# Side-chain swaps in a minibinder against a bacterial short chain dehydrogenase

The site on this bacterial short chain dehydrogenase posed a mixed chemical problem: a strand offering backbone hydrogen bonds lay beside helices bearing hydrophobic side chains, with charged groups close to both. A 66-residue minibinder had to accommodate all three.

Target sequence: MEALSGSLALELAPTRVNTIRPGYIDTDLWRVMSNNEREALKARVRKSFPAQHAGTADDIGHAALFLMTNPYVTGTVIEVSGGENLVPSVF

Starting binder sequence: MSKKKIIMIEPPPDEVDPEEFYKRHEKAVRKNLKEMGYDPDKVLKEAEELRKKYGIENVLMLPLPQ

The predicted pose of the binder on its target:
């Protein structure tokens, strides 16, 4: 299922194709939660994620810049998740 | 809800017009999206919004459900 960047990288070569898999990112979408719900989620994330916090748009941007500027990287998947993918769901 | 994977398609170094690059590859991208079970019109619309959000105009970014 994560093979799309691999098959596109082959089909579109020498164009590079890569995938970013973000974890939980603290965005405007979470602003509709009550303050209590938001604080409870932050506490669960702090306790559960190896990074001990939610990600930011800057974390994703940094990974995107790496993929954009490294000409030998293609066909790959980068997990940018603070370790969320390694632990049981907190949601 | 906001947990989408992002497929990044990087133009070659000599590409001078990202919009022509995107149009040149659109057919292949749409074909692959359909084969994976995605709606190409929805994905490409979200891709445009994502490029504006991050200010990254020289890369096609395809947000897809995880």
């Amino acid at each position: 299922m994560e093979a799309l960047s691999g098959s596109l990288a082959l089909e579109l070569a020498p164009t590079r194709v890569n995938t970013i898999r973000p974890g939980y990112i603290d965005t405007d979408l979470w602003r509709v939660m009550s303050n209590n719900e938001r604080e409870a989620l932050k506490a669960r994330v702090r306790k559960s994620f190896p990074a001990q916090h939610a990600g930011t748009a800057d974390d994703i941007g940094h990974a995107a810049l790496f993929l954009m500027t490294n000409p030998y990287v293609t066909g790959t998947v980068i997990e940018v998740s603070g370790g969320e993918n390694l632990v049981p769901s907190v949601f | 809800m906001s947990k989408k994977k992002i497929i990044m398609i990087e133009p070659p170094p000599d590409e001078v017009d990202p919009e022509e690059f995107y149009k040149r590859h659109e057919k292949a991208v749409r074909k692959n999206l359909k084969e994976m079970g995605y709606d190409p019109d929805k994905v490409l619309k979200e891709a445009e919004e994502l490029r504006k959000k991050y200010g990254i105009e020289n890369v096609l970014m395809l947000p897809l459900p995880q």

All structures and binding effects here were model predictions, and experiments might show something different.

At the start, binder residues Ile6, Met8 and Glu10 paired through their backbones with target Ile20, Asn18 and Arg16. The binder's first helix lay against target Leu4, Leu8, Glu11 and Leu12. Each design carried one or two swaps in the binder and was compared with the working design, the best one up to that point.

## p.Asn32Ser

With p.Asn32Ser, predicted binding was about the same. In the binder's first helix, Asn32 had touched target Leu4 and Leu8 and hydrogen-bonded to Glu11. The shorter serine reached only Leu8, and binder Lys31 lost its salt bridge to target Glu11. These contacts appeared dispensable in this setting, but the swap offered no gain and was not kept.

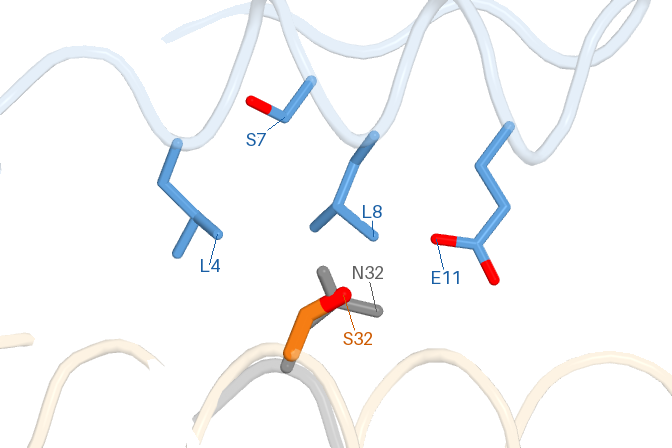
The p.Asn32Ser swap near target Leu4, Ser7, Leu8 and Glu11, with the old side chain gray, the new one orange and target residues blue. Only one of the repeated predictions is pictured each time, with dashes for its possible hydrogen bonds; the text goes by what most predictions agree on, which may be fewer bonds.

## p.Leu64Ala and p.Gln66Lys

The design combining p.Leu64Ala and p.Gln66Lys was predicted to bind worse. Binder Leu64, in the second strand, had only grazed target Leu4, while the terminal Gln66 had hydrogen-bonded to target Arg21 and the Pro22 backbone. No reliable placement emerged for the variant. Lysine may have been repelled by Arg21, although the loss of leucine could also have mattered.

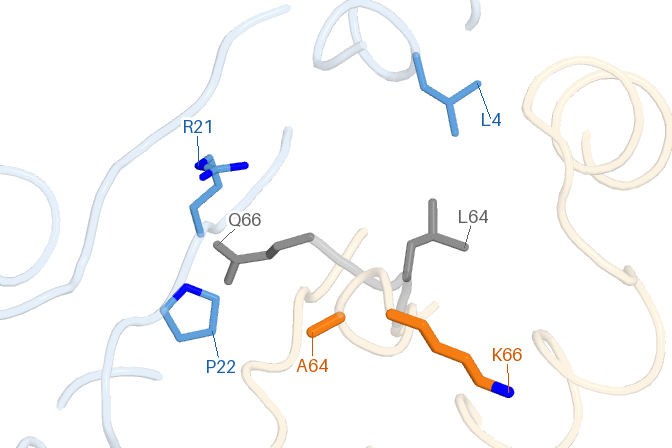
The p.Leu64Ala and p.Gln66Lys swaps, overlaid on the earlier pose near target Leu4, Arg21 and Pro22.

## p.Met8Asn and p.Ile56Ser

Together, p.Met8Asn and p.Ile56Ser gave worse predicted binding. From the binder's paired strand, Met8 had rested against target Ile20, Ala64, Leu67 and Met68, whereas Ile56, in a binder loop, had no consistent contact. The variant's position was uncertain. A short, polar asparagine probably suited that hydrophobic patch poorly, but the two swaps were not separated.

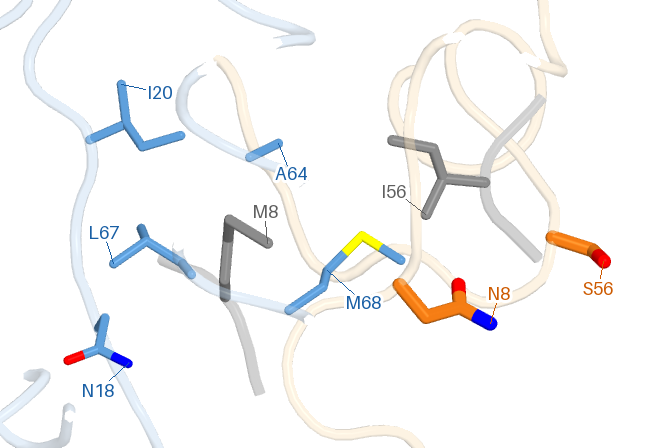
The p.Met8Asn and p.Ile56Ser swaps, overlaid on the earlier pose near target Asn18, Ile20, Ala64, Leu67 and Met68.

## p.Met8His and p.Ala28Ile

The pair p.Met8His and p.Ala28Ile was predicted to bind worse. Histidine replaced the binder's flexible methionine with a rigid, polar ring, and isoleucine added bulk where binder Ala28 had brushed target Leu8, Glu11 and Leu12. Either change might have disturbed the fit, and the complex could not be modelled with confidence.

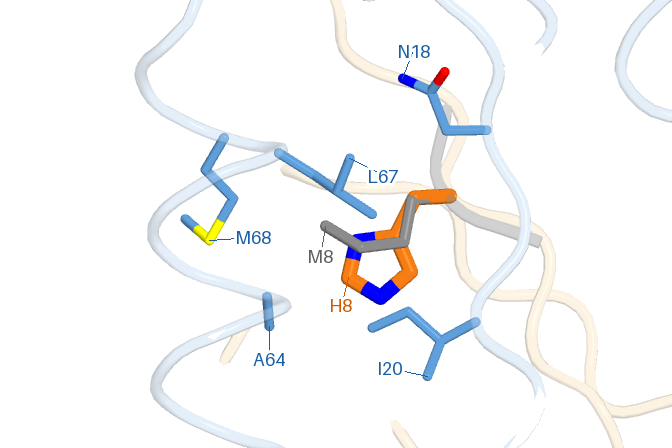
The p.Met8His swap beside target Asn18, Ile20, Ala64, Leu67 and Met68.

## p.Asn58Trp and p.Gln66Arg

Predicted binding worsened with p.Asn58Trp and p.Gln66Arg. Asn58, in a binder loop, had made only glancing contact with target Met68, and binder Gln66 had hydrogen-bonded to target Arg21 and Pro22. No dependable arrangement was found. Like lysine, arginine would have brought positive charge near Arg21, though the bulky tryptophan was also a possible cause.

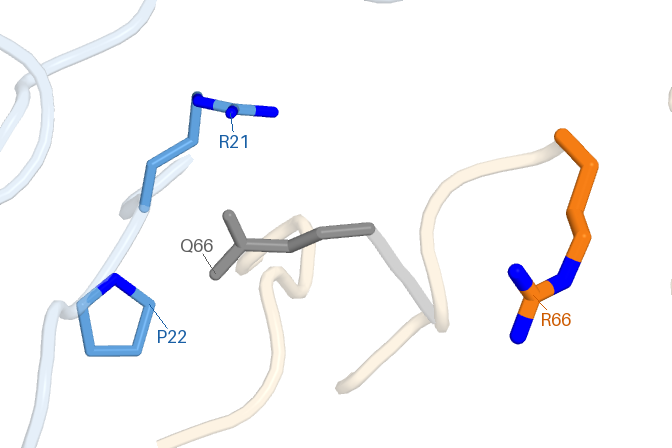
The p.Gln66Arg swap, overlaid on the earlier pose near target Arg21 and Pro22.

## p.Glu10Tyr

The single swap p.Glu10Tyr was predicted to bind worse. Binder Glu10 had paired with the backbone of target Arg16 and lain against Arg16 and Met68. With tyrosine the binding mode became uncertain, perhaps because a large ring did not fit at this end of the strand.

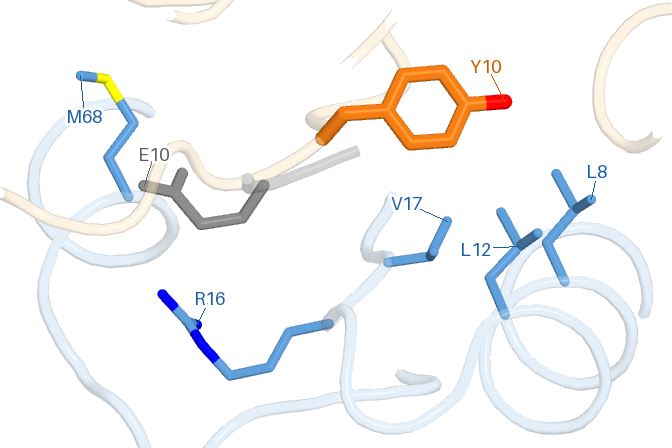
The p.Glu10Tyr swap among target Leu8, Leu12, Arg16, Val17 and Met68.

## p.Val59Ala

The design with p.Val59Ala was predicted to bind better. Both side chains at this binder loop position touched target Met68, so the local contact did not explain the gain. Elsewhere, binder Met1 met target Leu29, binder Tyr54 met target Ile60, and binder Lys53 formed a salt bridge with target Asp28, while binder Asn32 left target Leu4. This became the working design.

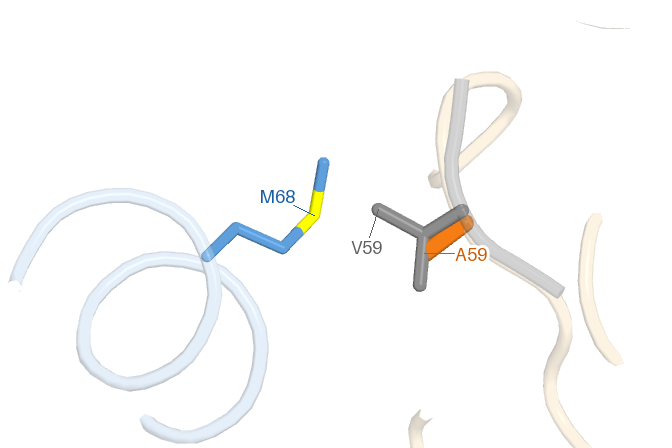
The p.Val59Ala swap next to target Met68.

## p.Met8Glu and p.Glu10Lys

Combining p.Met8Glu and p.Glu10Lys made predicted binding far worse. Binder Met8 had covered the hydrophobic patch, and Glu10 had by then added hydrogen bonds to target Asn18 and the Val17 backbone. The variant lacked a credible pose. Burying a carboxylate at position 8 was probably costly, and lysine near target Arg16 may have added repulsion.

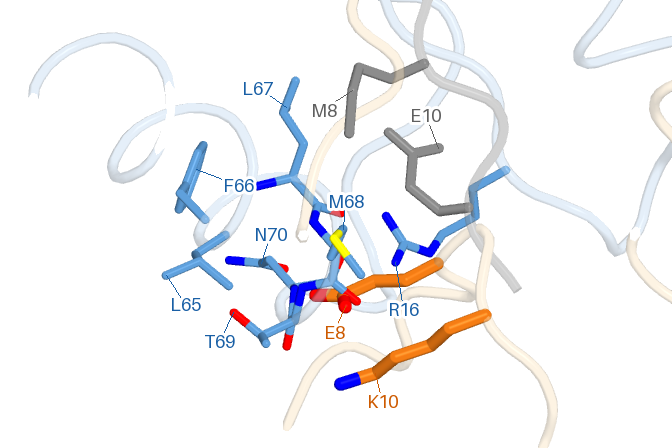
The p.Met8Glu and p.Glu10Lys swaps, overlaid on the earlier pose near target Arg16, Leu67 and Met68.

## p.Ile6Leu and p.Asn58Asp

The design carrying p.Ile6Leu and p.Asn58Asp was predicted to bind worse. Binder Ile6 had paired with the backbone of target Ile20, and binder Asn58 had skimmed target Met68. No firm placement was obtained. Leucine favors strands less than isoleucine does, and aspartate added charge near a nonpolar residue, but the contacts did not settle the cause.

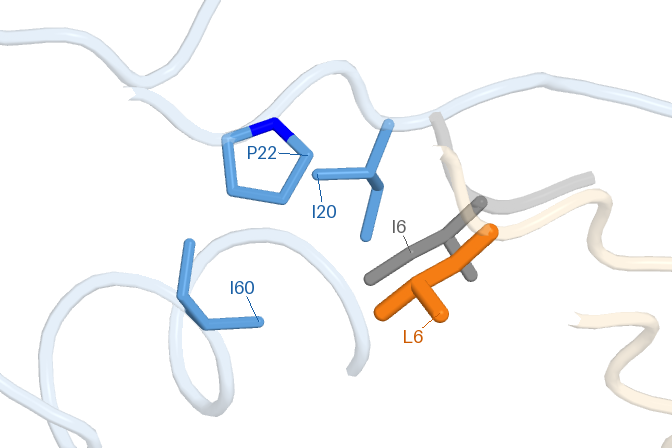
The p.Ile6Leu swap near target Ile20, Pro22 and Ile60.

## p.Glu10Ala and p.Asn32Tyr

With p.Glu10Ala and p.Asn32Tyr, the binder was predicted to bind better. Binder Ala10 gave up glutamate's side-chain contacts but kept the backbone bond to target Arg16. Binder Tyr32 lay across target Leu4 and Leu8, where asparagine had touched Leu8 and hydrogen-bonded to Glu11. Binder Pro12 also met target Pro14, although binder Met8 left target Met68, binder Ile9 left target Leu12, and the Lys53 salt bridge disappeared. The ring may have covered the leucines more fully, but neither swap could be credited alone. Both entered the working design.

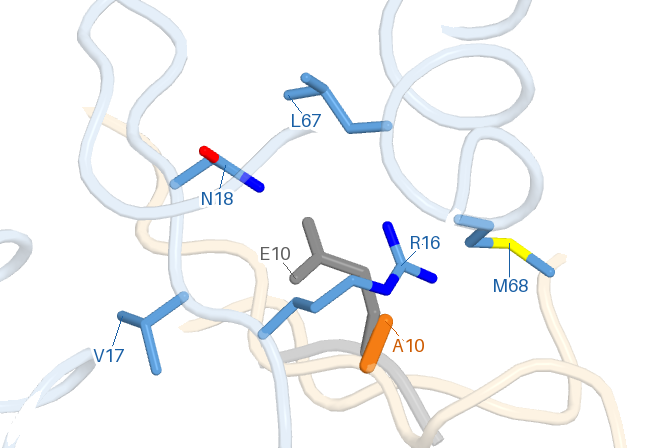
The p.Glu10Ala swap beside target Arg16, Val17, Asn18, Leu67 and Met68.

## p.Ile9Asp

The swap p.Ile9Asp was predicted to bind far worse. Ile9, in the binder's paired strand, had sat against target Val17, and the variant could not be placed reliably. Aspartate probably both buried a charge and weakened the strand.

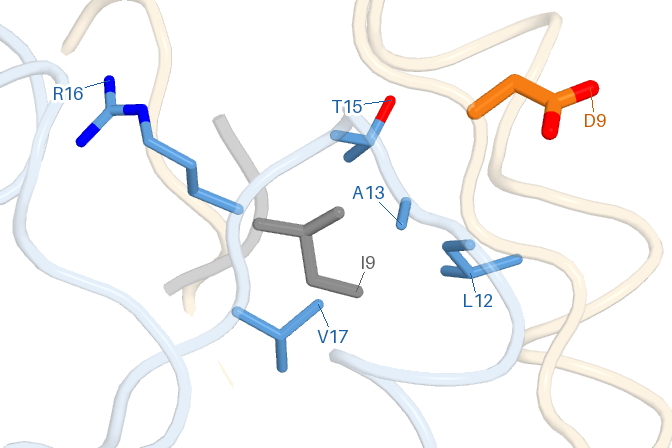
The p.Ile9Asp swap, overlaid on the earlier pose near target Leu12, Thr15, Arg16 and Val17.

## p.His25Ala and p.Pro63Leu

Predicted binding was better with p.His25Ala and p.Pro63Leu. Binder His25 had touched and hydrogen-bonded to target Thr15, whereas alanine made no lasting contact, and neither did proline or leucine at binder position 63. Binder Met8 regained target Met68, while binder Met1 and Tyr54 lost contacts. The interface did not readily explain the gain; alanine may have suited the binder's helix, or leucine its second strand. Both swaps were carried forward.

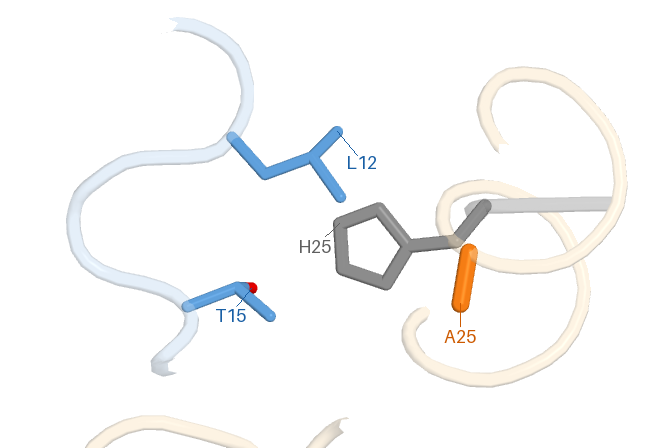
The p.His25Ala swap near target Leu12 and Thr15.

## p.Ala28Gln and p.Tyr32His

The pair p.Ala28Gln and p.Tyr32His left predicted binding essentially unchanged. Binder Gln28 touched target Leu12 more lightly than alanine had. Binder His32 lost target Leu4 but kept Leu8 and a hydrogen bond to Glu11 that tyrosine had by then acquired. Small gains elsewhere, including a bond from binder Pro11 to target Arg16, may have compensated. The working design was retained.

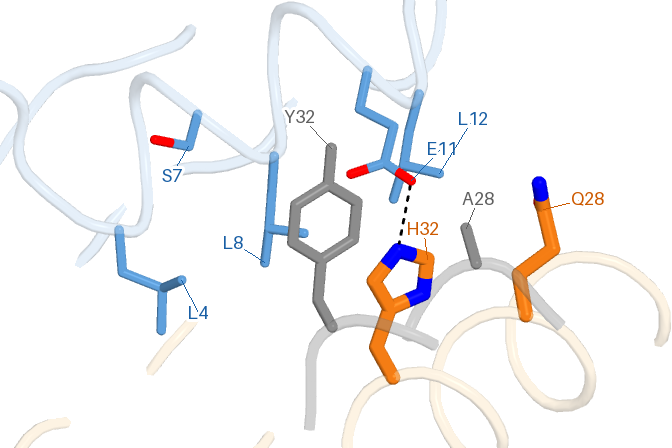
The p.Ala28Gln and p.Tyr32His swaps facing target Leu4, Ser7, Leu8, Glu11 and Leu12.

## p.Met8Gln

On its own, p.Met8Gln was predicted to bind far worse. Binder Met8 had nestled against target Ala64, Leu67 and Met68, and the variant had no trustworthy pose. Because glutamine is similar in length to methionine, the result pointed to polarity as the problem, consistent with the designs containing asparagine, histidine or glutamate here.

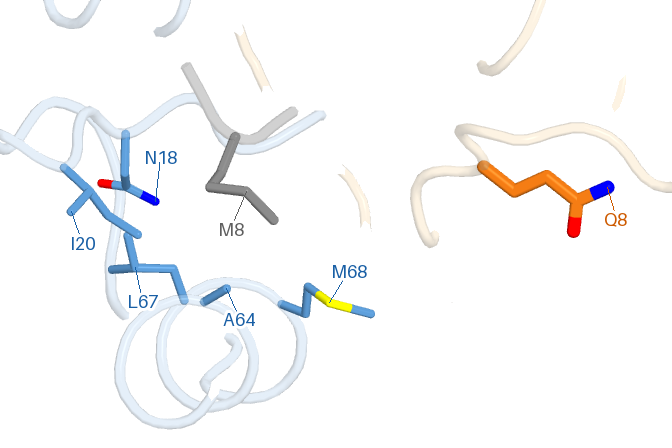
The p.Met8Gln swap, overlaid on the earlier pose near target Asn18, Ile20, Ala64, Leu67 and Met68.

## p.Ala59Phe

The design with p.Ala59Phe was predicted to bind better. Binder Phe59 kept the contact with target Met68, and binder Arg24 gained hydrogen bonds to the backbone of target Leu12 and Ala13. Aromatic rings often pack well against methionine, but alanine had itself improved on valine, so size alone was no explanation. The swap joined the working design.

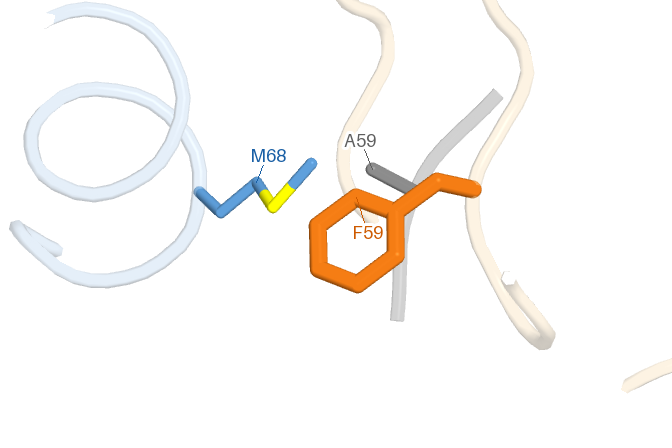
The p.Ala59Phe swap next to target Met68.

## p.Pro11Asp

Predicted binding stayed about level with p.Pro11Asp. Pro11, in a binder loop, had grazed target Thr15, whereas aspartate formed a backbone hydrogen bond and a salt bridge with target Arg16. The binder shifted, however: its Lys4 replaced Lys3 against target Gly23 and Glu84, its Lys5 left target Thr19, and its Met1 reached target Trp30. Gains and losses apparently balanced, and the swap was not adopted.

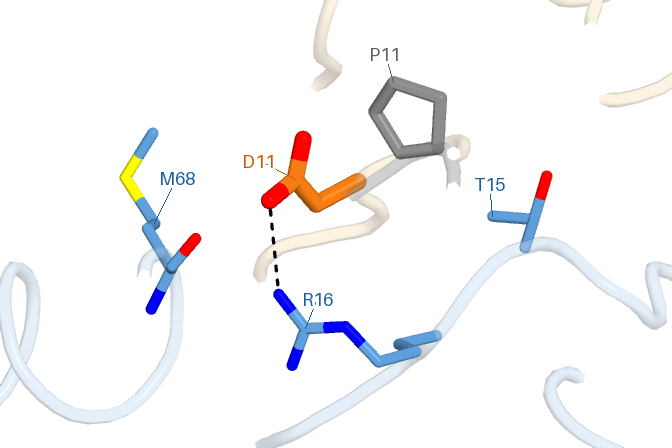
The p.Pro11Asp swap near target Thr15, Arg16 and Met68.

## The resulting design

The best design overall carried p.Glu10Ala, p.His25Ala, p.Asn32Tyr, p.Val59Phe and p.Pro63Leu. It was predicted to bind far better than the starting binder, with a confidently modelled interface.

Final binder sequence: MSKKKIIMIAPPPDEVDPEEFYKRAEKAVRKYLKEMGYDPDKVLKEAEELRKKYGIENFLMLLLPQ

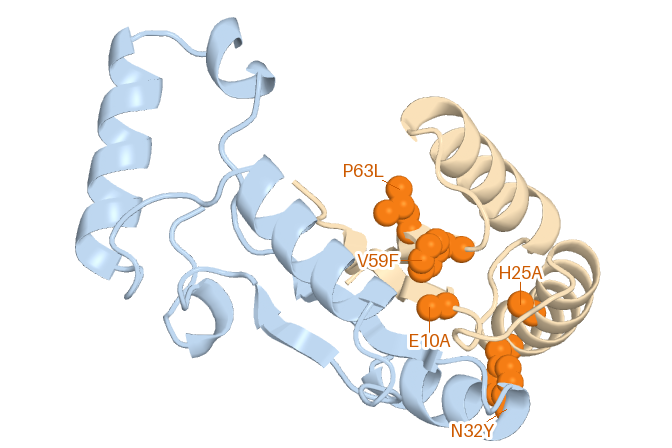
The whole final complex, with the target pale blue, the binder pale orange and side chains that differ from the start as orange spheres.

## What the predictions favored

The predictions favored a binder strand paired through positions 6, 8 and 10 with target Ile20, Asn18 and Arg16. The clearest needs were hydrophobic side chains at binder position 8, against target Ala64, Leu67 and Met68, and at position 9, against target Val17. Methionine and isoleucine filled these roles, and polar or charged replacements were disfavored. Binder position 10 accepted alanine or glutamate, but not tyrosine.

Around the strand, the preferred design placed Phe59 on target Met68 and Tyr32 across target Leu4 and Leu8, although position 32 tolerated several side chains. At the margins, binder Lys3 and Lys31 paired with target Glu84 and Glu11, binder Arg24 bonded to the target backbone, and neutral Gln66 bonded to target Arg21. Positive charge at binder positions 10 and 66, near target arginines, appeared best avoided, though it was tested only alongside other swaps.